The target was a Fis family transcriptional regulator from Shewanella.

Target sequence: MRKSDKKIENTIRMVLTEVCERLKGEVVGFEWLTHKVNFNNVNQTLTITFMFDSFASLRSAKAALKTDEMAKEAANALAKQNIHLKNFVKQCHFDTDERNG

Starting nanobody, numbered sequentially along the chain: EVQLLESGGGLVQPGGSLRLSCAASGFTFSRYGMSWVRQAPGKGPEWVSGIYSKSGTTQYADSVQGRFTISRDNSKNTLYLQMNSLRAEDTAVYYCARHASYQSGDPSDLSFIDSRGQGTLVTVSS

Predicted starting complex, target first:
Amino acid sequence: MRKSDKKIENTIRMVLTEVCERLKGEVVGFEWLTHKVNFNNVNQTLTITFMFDSFASLRSAKAALKTDEMAKEAANALAKQNIHLKNFVKQCHFDTDERNG
Amino acid sequence: EVQLLESGGGLVQPGGSLRLSCAASGFTFSRYGMSWVRQAPGKGPEWVSGIYSKSGTTQYADSVQGRFTISRDNSKNTLYLQMNSLRAEDTAVYYCARHASYQSGDPSDLSFIDSRGQGTLVTVSS
Repeated sequence: MRKSDKKIENTIRMVLTEVCERLKGEVVGFEWLTHKVNFNNVNQTLTITFMFDSFASLRSAKAALKTDEMAKEAANALAKQNIHLKNFVKQCHFDTDERNG
Repeated sequence: EVQLLESGGGLVQPGGSLRLSCAASGFTFSRYGMSWVRQAPGKGPEWVSGIYSKSGTTQYADSVQGRFTISRDNSKNTLYLQMNSLRAEDTAVYYCARHASYQSGDPSDLSFIDSRGQGTLVTVSS
């Protein structure tokens, strides 16, 4: 990994950690998040997966439009660090590993 | 700062039981998933069991399923592991571990853990 890629990776990790800590206080059942990125095109390839502790809590968050708010908050936080998601609606995913463990 | 303090380890005969406790401080315990991780002598760390911050969602490694029960009491900031039907292969140092809020590593190498205690030794021997 190039030095510039490590700097971008550290920025993403810092921003998303802060976002996660805040959202865990607001969204019942939200537990953790992760990202994937191709450093050759960060804005188009950065994806964020928000992980919930159960299907029930995930379904409740979606029904209450909390997942829409979570995606917007992550996109806004990244934008403050000059990472501008091309389509944050498609680049944010919401899932649970309850069935798969 | 995150503090995790395990207790309840000891020497027990095969088929016996032990209950491990972990006192947590320095963070909002109810907002974090927690795990037990063990490390047998000369081996790498092995994930044993996990529990999400919402009560009732638990997971177990195949090697302990049906014998161990993870639980938590968010009002006491305490994580528990009830270990029944203990076997010699359960001998290890058991660590209380906090799940990271942000994870970008491979889950199979336990990178999802951001903090752990110093551990409590469980020895199963006749």

All structures and binding effects described here were computed rather than measured.

## Variant 1: Y52L and S53Y

Y52L and S53Y changed two neighbors in the binder's CDR2. Y52 had rested against target E31 and D53 and hydrogen-bonded to D97, while S53 had bonded to target E31 through both backbone and side chain. In the prediction, this variant looked like a far worse binder than the starting design. No reliable pose emerged, so the new contacts were unknown, and neither replacement could be blamed alone.

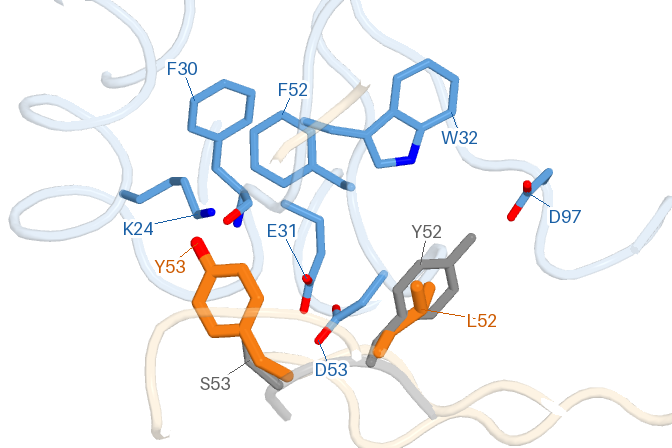
Y52L and S53Y laid onto the earlier pose near target E31, D53 and D97, with old side chains gray, new ones orange and target residues blue. In every panel, a dashed line is a polar contact in that particular model; a bond that most other predictions lack is treated as absent in the text.

## Variant 2: Y32Q

Y32Q replaced a CDR1 tyrosine that lay against E21, on a target helix, and hydrogen-bonded to it. For this variant, the predicted strength of binding shrank. The binder could not be placed with confidence, but a shorter, more flexible glutamine may have held a polar contact less well.

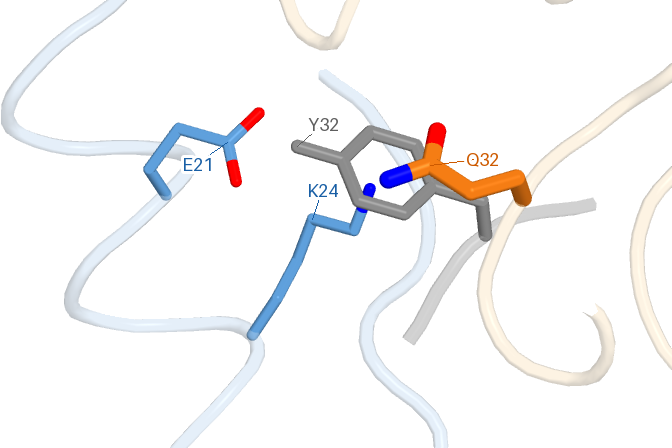
Y32Q beside target E21 and K24.

## Variant 3: Y102D

Y102D altered CDR3, where the tyrosine touched target R13, L16, T17, L33, T34 and H35 and hydrogen-bonded to H35. With aspartate there, modelled binding got worse. The pose was uncertain, though a small charged group was probably a poor substitute for a ring spanning helix and strand.

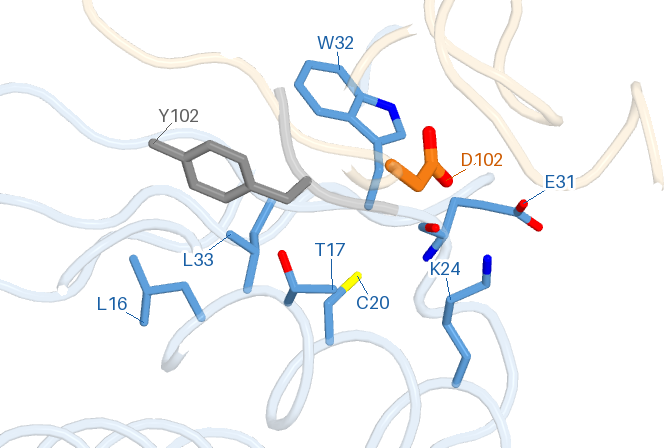
Y102D near target L16, T17 and L33.

## Variant 4: R31N and Y52K

R31N changed a CDR1 residue whose backbone bonded to target K24, and Y52K replaced the tyrosine contacting target E31, D53 and D97. Upon these replacements, the complex was predicted to form far more readily, and this became the best design so far.

N31 kept the backbone bond and also leaned on target K24. K52 stayed against target E31 and D53 and made a salt bridge with D97. Lysine plausibly suited this acidic patch, and removing an arginine near target K24 may have eased repulsion, but the two effects were not separated.

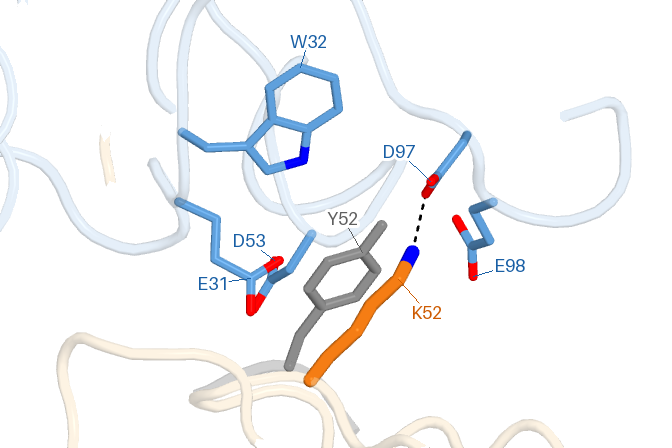
Y52K among target E31, D53 and D97.

## Variant 5: Y32G

With N31 and K52 carried forward, Y32G removed the side chain that hydrogen-bonded to target E21. Given this replacement, binding was expected to be diminished. G32 only grazed target K24 and E31. Binder N31 lost its bond to target K24 and binder S55 its packing against target D53. New bonds from binder K54 to target D53 and binder S101 to target E21 apparently did not compensate.

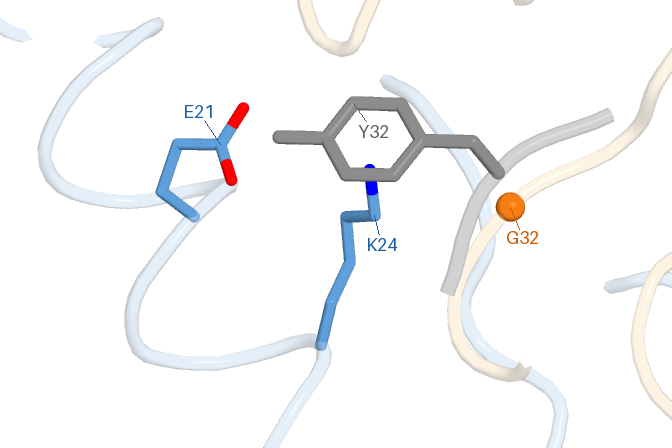
Y32G beside target E21 and K24.

## Variant 6: Q103N

Q103N shortened a CDR3 residue that lay against target W32 and bonded through its backbone to L33 and T34 on the same strand. The variant looked like a worse binder in the model than the best design so far. N103 kept all those contacts, so they did not explain the decline. Nearby, target E31 lost a hydrogen bond from binder S53 and gained one from the backbone of binder G33, perhaps reflecting a small shift in fit.

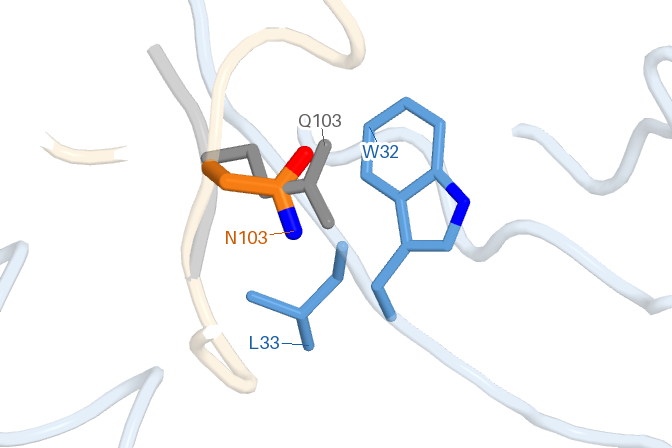
Q103N against target W32 and L33.

## Variant 7: S53Y and G105R

S53Y enlarged the serine bonded to target E31, and G105R replaced a CDR3 glycine that just brushed target T34. For this pair, computed binding strength fell sharply. Y53 gave up the bonds to target E31 and bonded instead to the backbone of G29 and F30. R105 settled against target T34, close to the like charge of K36. The lost bonds, the repulsion or both could have been responsible.

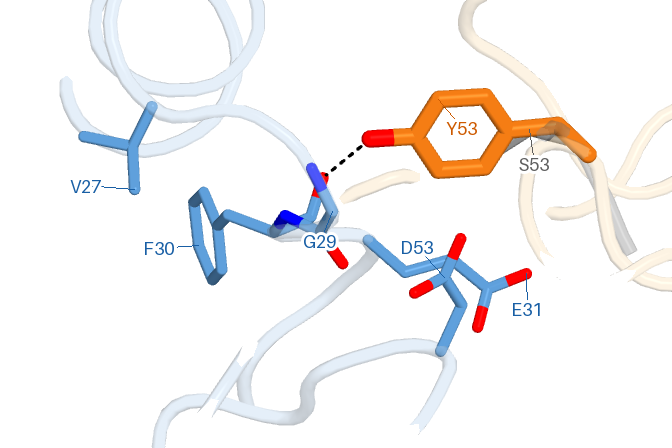
S53Y near target G29, F30 and E31.

## Variant 8: Y102S

Y102S removed the ring that touched target R13, L16, L33, T34 and H35. With serine in its place, predicted binding got much worse. S102 reached only target L16 and T17, and the hydrogen bond to H35 was gone. A hydroxyl alone apparently could not replace the ring's reach and broad surface.

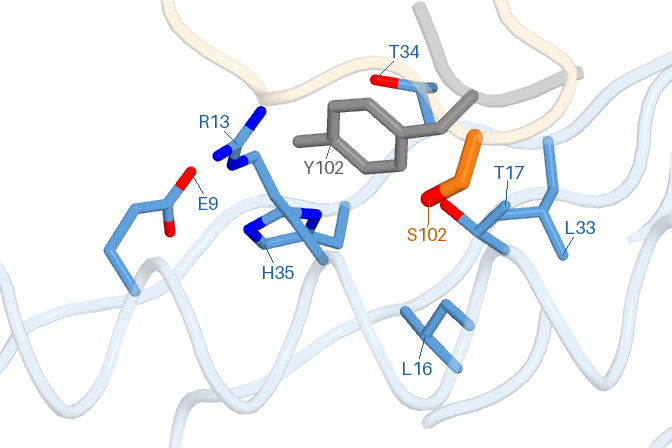
Y102S among target R13, L16, T17 and H35.

## Variant 9: Q103G and G105Y

Q103G removed the side chain lying on target W32, while G105Y added a ring where glycine had scarcely met target T34. Upon these replacements, the modelled complex formed far less readily. G103 kept its backbone pairing with target L33 but lost the contacts with W32 and T34. Y105 now touched target W32, which seemingly did not make up for them, although the pair left each replacement's share unknown.

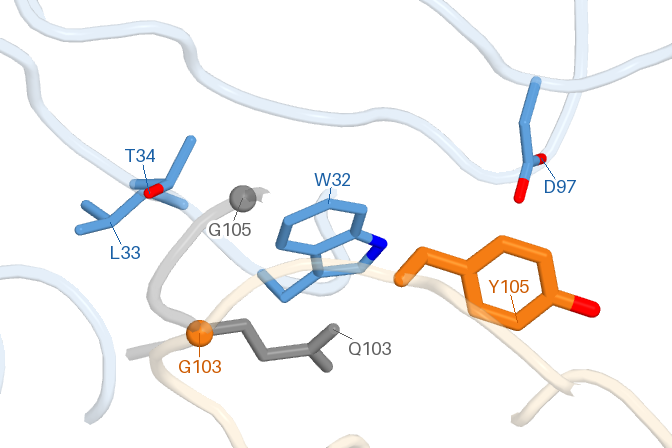
Q103G and G105Y along target W32, L33 and T34.

## Variant 10: S101A

S101A took the hydroxyl from a CDR3 serine that touched target C20, hydrogen-bonded to K24 and paired with the backbone of L33. Given alanine, the model expected greatly diminished binding. A101 retained the contacts with target C20 and L33 but not the bond to K24. Although binder Y32 and Y102 gained some packing, the hydroxyl's polar contact appeared to matter more.

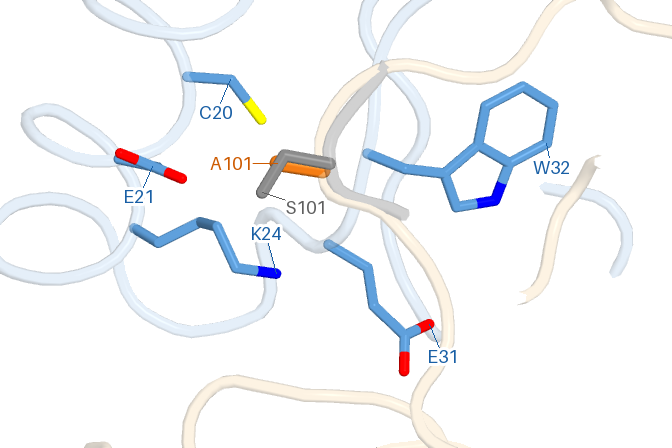
S101A near target C20, E21 and K24.

## Variant 11: T57R

T57R changed a CDR2 threonine that had no lasting contact with the target. The variant looked like a better binder in the prediction and became the best design so far. R57 bonded to the backbone of target D53, formed a salt bridge with D97 and lay against E98. Binder K52 exchanged packing for a salt bridge with target E31, and binder G33 and K54 gained backbone bonds to the target. The benefit may have come from widening the interface, without showing which new contact mattered.

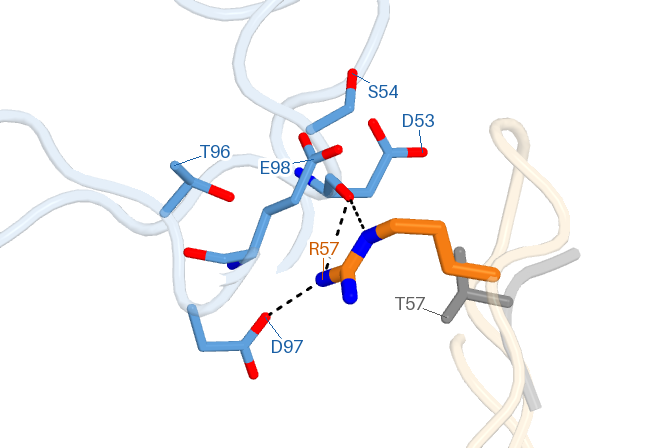
T57R beside target D53, D97 and E98.

## Variant 12: Y32D

On the design now carrying R57, Y32D replaced the tyrosine bonded to target E21. For this variant, predicted binding strength persisted at about the same level, and the replacement was not kept. D32 made a salt bridge with target K24. Together with some added packing, this perhaps offset the lost tyrosine bond and the polar contacts lost by binder N31, G33 and K52. Unlike glycine, aspartate had found another partner on the helix.

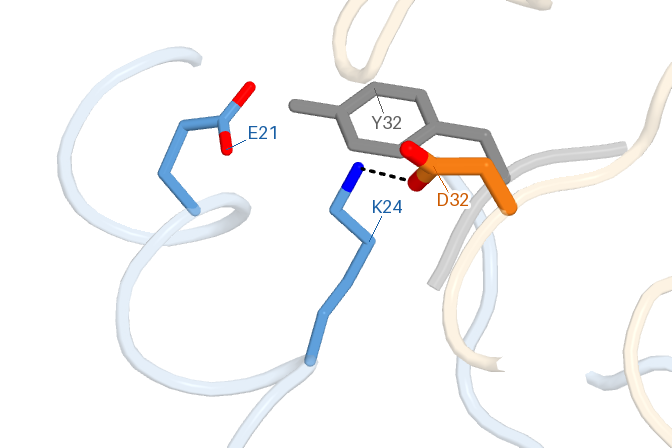
Y32D beside target E21 and K24.

## Variant 13: S53G

S53G stripped the side chain from the serine that nestled against target E31 and hydrogen-bonded to it. When it came to this replacement, computed binding got worse. G53 hardly reached target E31, and even the backbone bond disappeared. Serine probably both supplied a hydroxyl and steadied the loop.

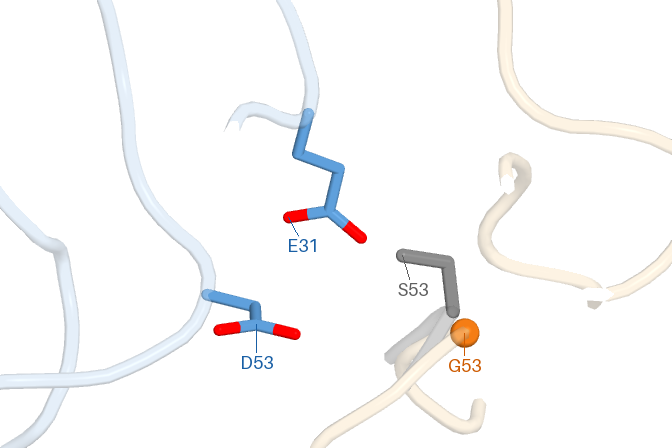
S53G near target E31 and D53.

## Variant 14: R57I

R57I put a branched hydrocarbon in place of the arginine contacting target D53, D97 and E98. Upon this replacement, the complex was predicted to form more readily, making it the best design so far. I57 kept only the packing against target E98, so the arginine's polar contacts appeared dispensable. That packing was common to both residues that outdid threonine, but the contacts did not explain why isoleucine came out ahead.

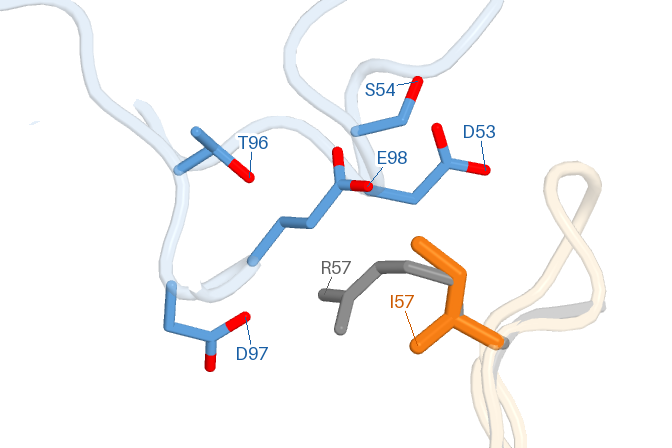
R57I beside target D53, D97 and E98.

## Variant 15: Y102R

With I57 carried forward, Y102R replaced the tyrosine that touched target R13, L33 and T34 and bonded to H35. Given arginine, expected binding was greatly diminished. R102 still lay against target R13, L33 and H35, but it lost the hydrogen bond and brought a positive charge close to R13. Bulk alone seemed insufficient, and repulsion likely added to the cost.

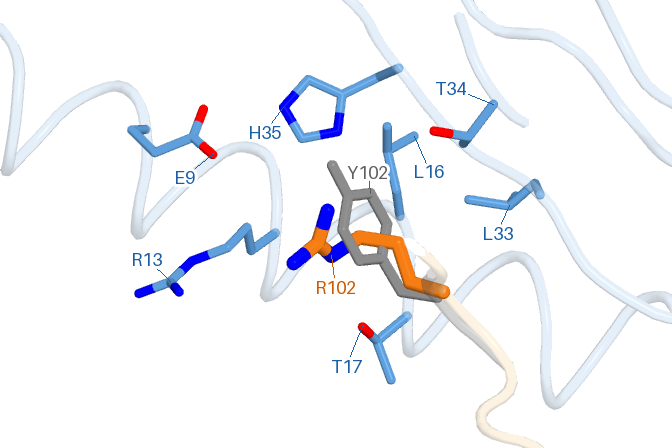
Y102R among target R13, L33 and H35.

## Variant 16: Y32F and G33E

Y32F removed the hydroxyl bonded to target E21, and G33E replaced a CDR1 glycine whose backbone bonded to target E31. In the model, this variant looked like a worse binder than the best design so far. F32 made only glancing contacts, while binder E33 pressed against the like charge of target E31. Either the missing hydrogen bonds or the adjacent acids could have caused the decline.

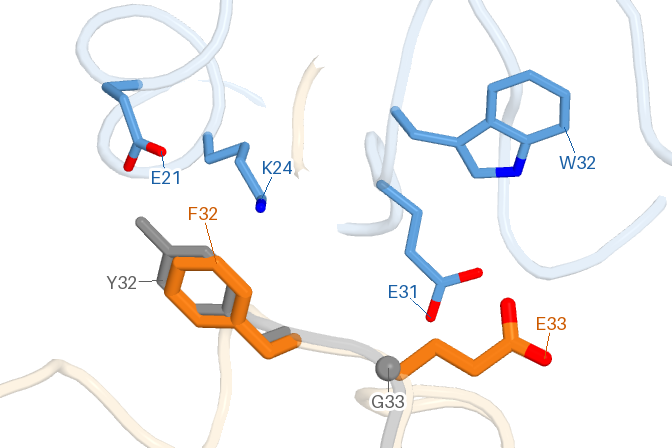
Y32F and G33E near target E21, K24 and E31.

## Variant 17: S104T

S104T added a methyl group to a CDR3 serine that only skimmed target R13 and T34. For this variant, computed binding strength held about steady, and serine was retained. T104 touched the same residues just as lightly, suggesting a peripheral position that tolerated a conservative change.

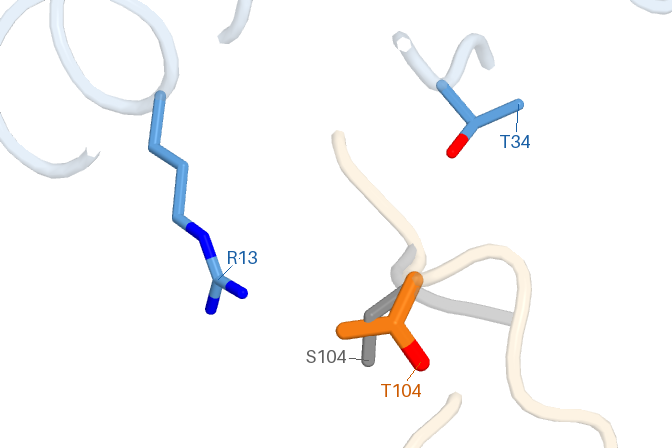
S104T near target R13 and T34.

## Variant 18: A100M and S101V

A100M enlarged a CDR3 alanine in faint contact with target W32. S101V replaced the serine that touched target C20, paired with L33 and, in this design, hydrogen-bonded to both E21 and K24. With these two replacements, predicted binding got far worse, and no trustworthy pose was obtained. Valine, like alanine, lacked the serine hydroxyl, but crowding by methionine could also have contributed.

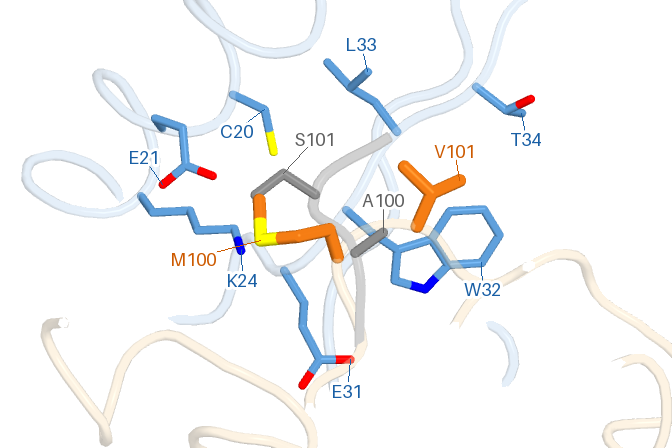
A100M and S101V laid onto the earlier pose near target C20, E21, K24 and W32.

## Variant 19: S53R and K54G

S53R replaced the serine bonded to target E31, and K54G changed its neighbor, whose backbone bonded to target D53. Upon these replacements, the modelled complex formed far less readily. R53 reached the backbone of target K24 and F30 and kept its own backbone bond to E31, but the side-chain bond to E31 vanished. G54 lost the bond to target D53, and binder G33 and K52 lost their polar links to target E31. A bulky residue at 53, a looser loop at 54 or both may have disturbed this network.

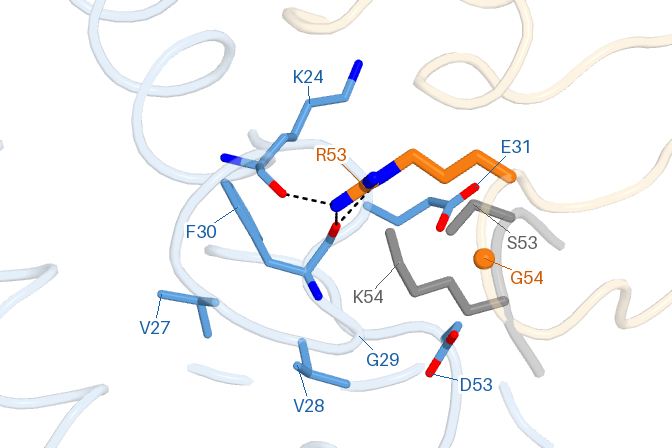
S53R and K54G near target K24, F30, E31 and D53.

## What the predictions favored

The best design overall was variant 14, which carried R31N, Y52K and T57I relative to the start and was predicted, with a confidently modelled interface, to bind far better.

Final sequence: EVQLLESGGGLVQPGGSLRLSCAASGFTFSNYGMSWVRQAPGKGPEWVSGIKSKSGITQYADSVQGRFTISRDNSKNTLYLQMNSLRAEDTAVYYCARHASYQSGDPSDLSFIDSRGQGTLVTVSS

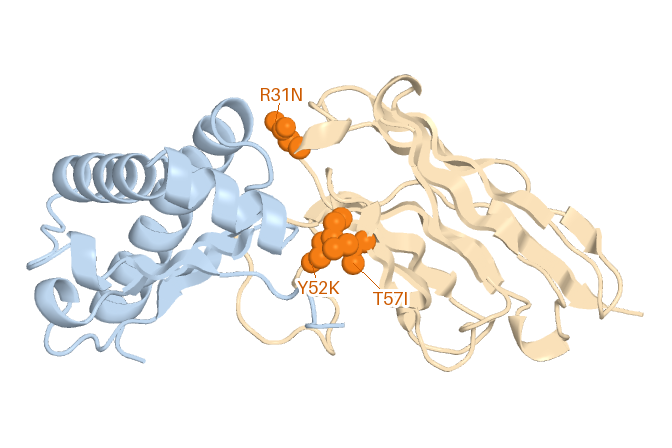
The whole final complex, with the target pale blue, the binder pale orange and side chains that differ from the start as orange spheres.

The predictions favored a CDR3 that paired its backbone with the target strand at L33 through binder positions 101 and 103. Position 101 did best with a small hydroxyl-bearing side chain facing target E21 and K24, position 102 with a tyrosine stretching from target R13 to H35, and position 103 with glutamine against target W32.

In CDR2, they favored lysine at 52 among target E31, D53 and D97, although it arrived only together with asparagine at 31. Serine suited position 53, bonded to target E31, while binder K54 and S55 held target D53 through their backbones. Position 57 benefited from a side chain resting on target E98, with isoleucine the best of those tried. In CDR1, position 32 did best with a polar link to the target helix, from tyrosine to E21 or from aspartate to K24.

The predictions argued against removing the hydroxyls at binder positions 53 and 101, replacing the ring at 102 or shortening 103. Variants with bulk at 53, or with like charges beside target R13, E31 or K36, also fared poorly, though most of that evidence came from paired replacements.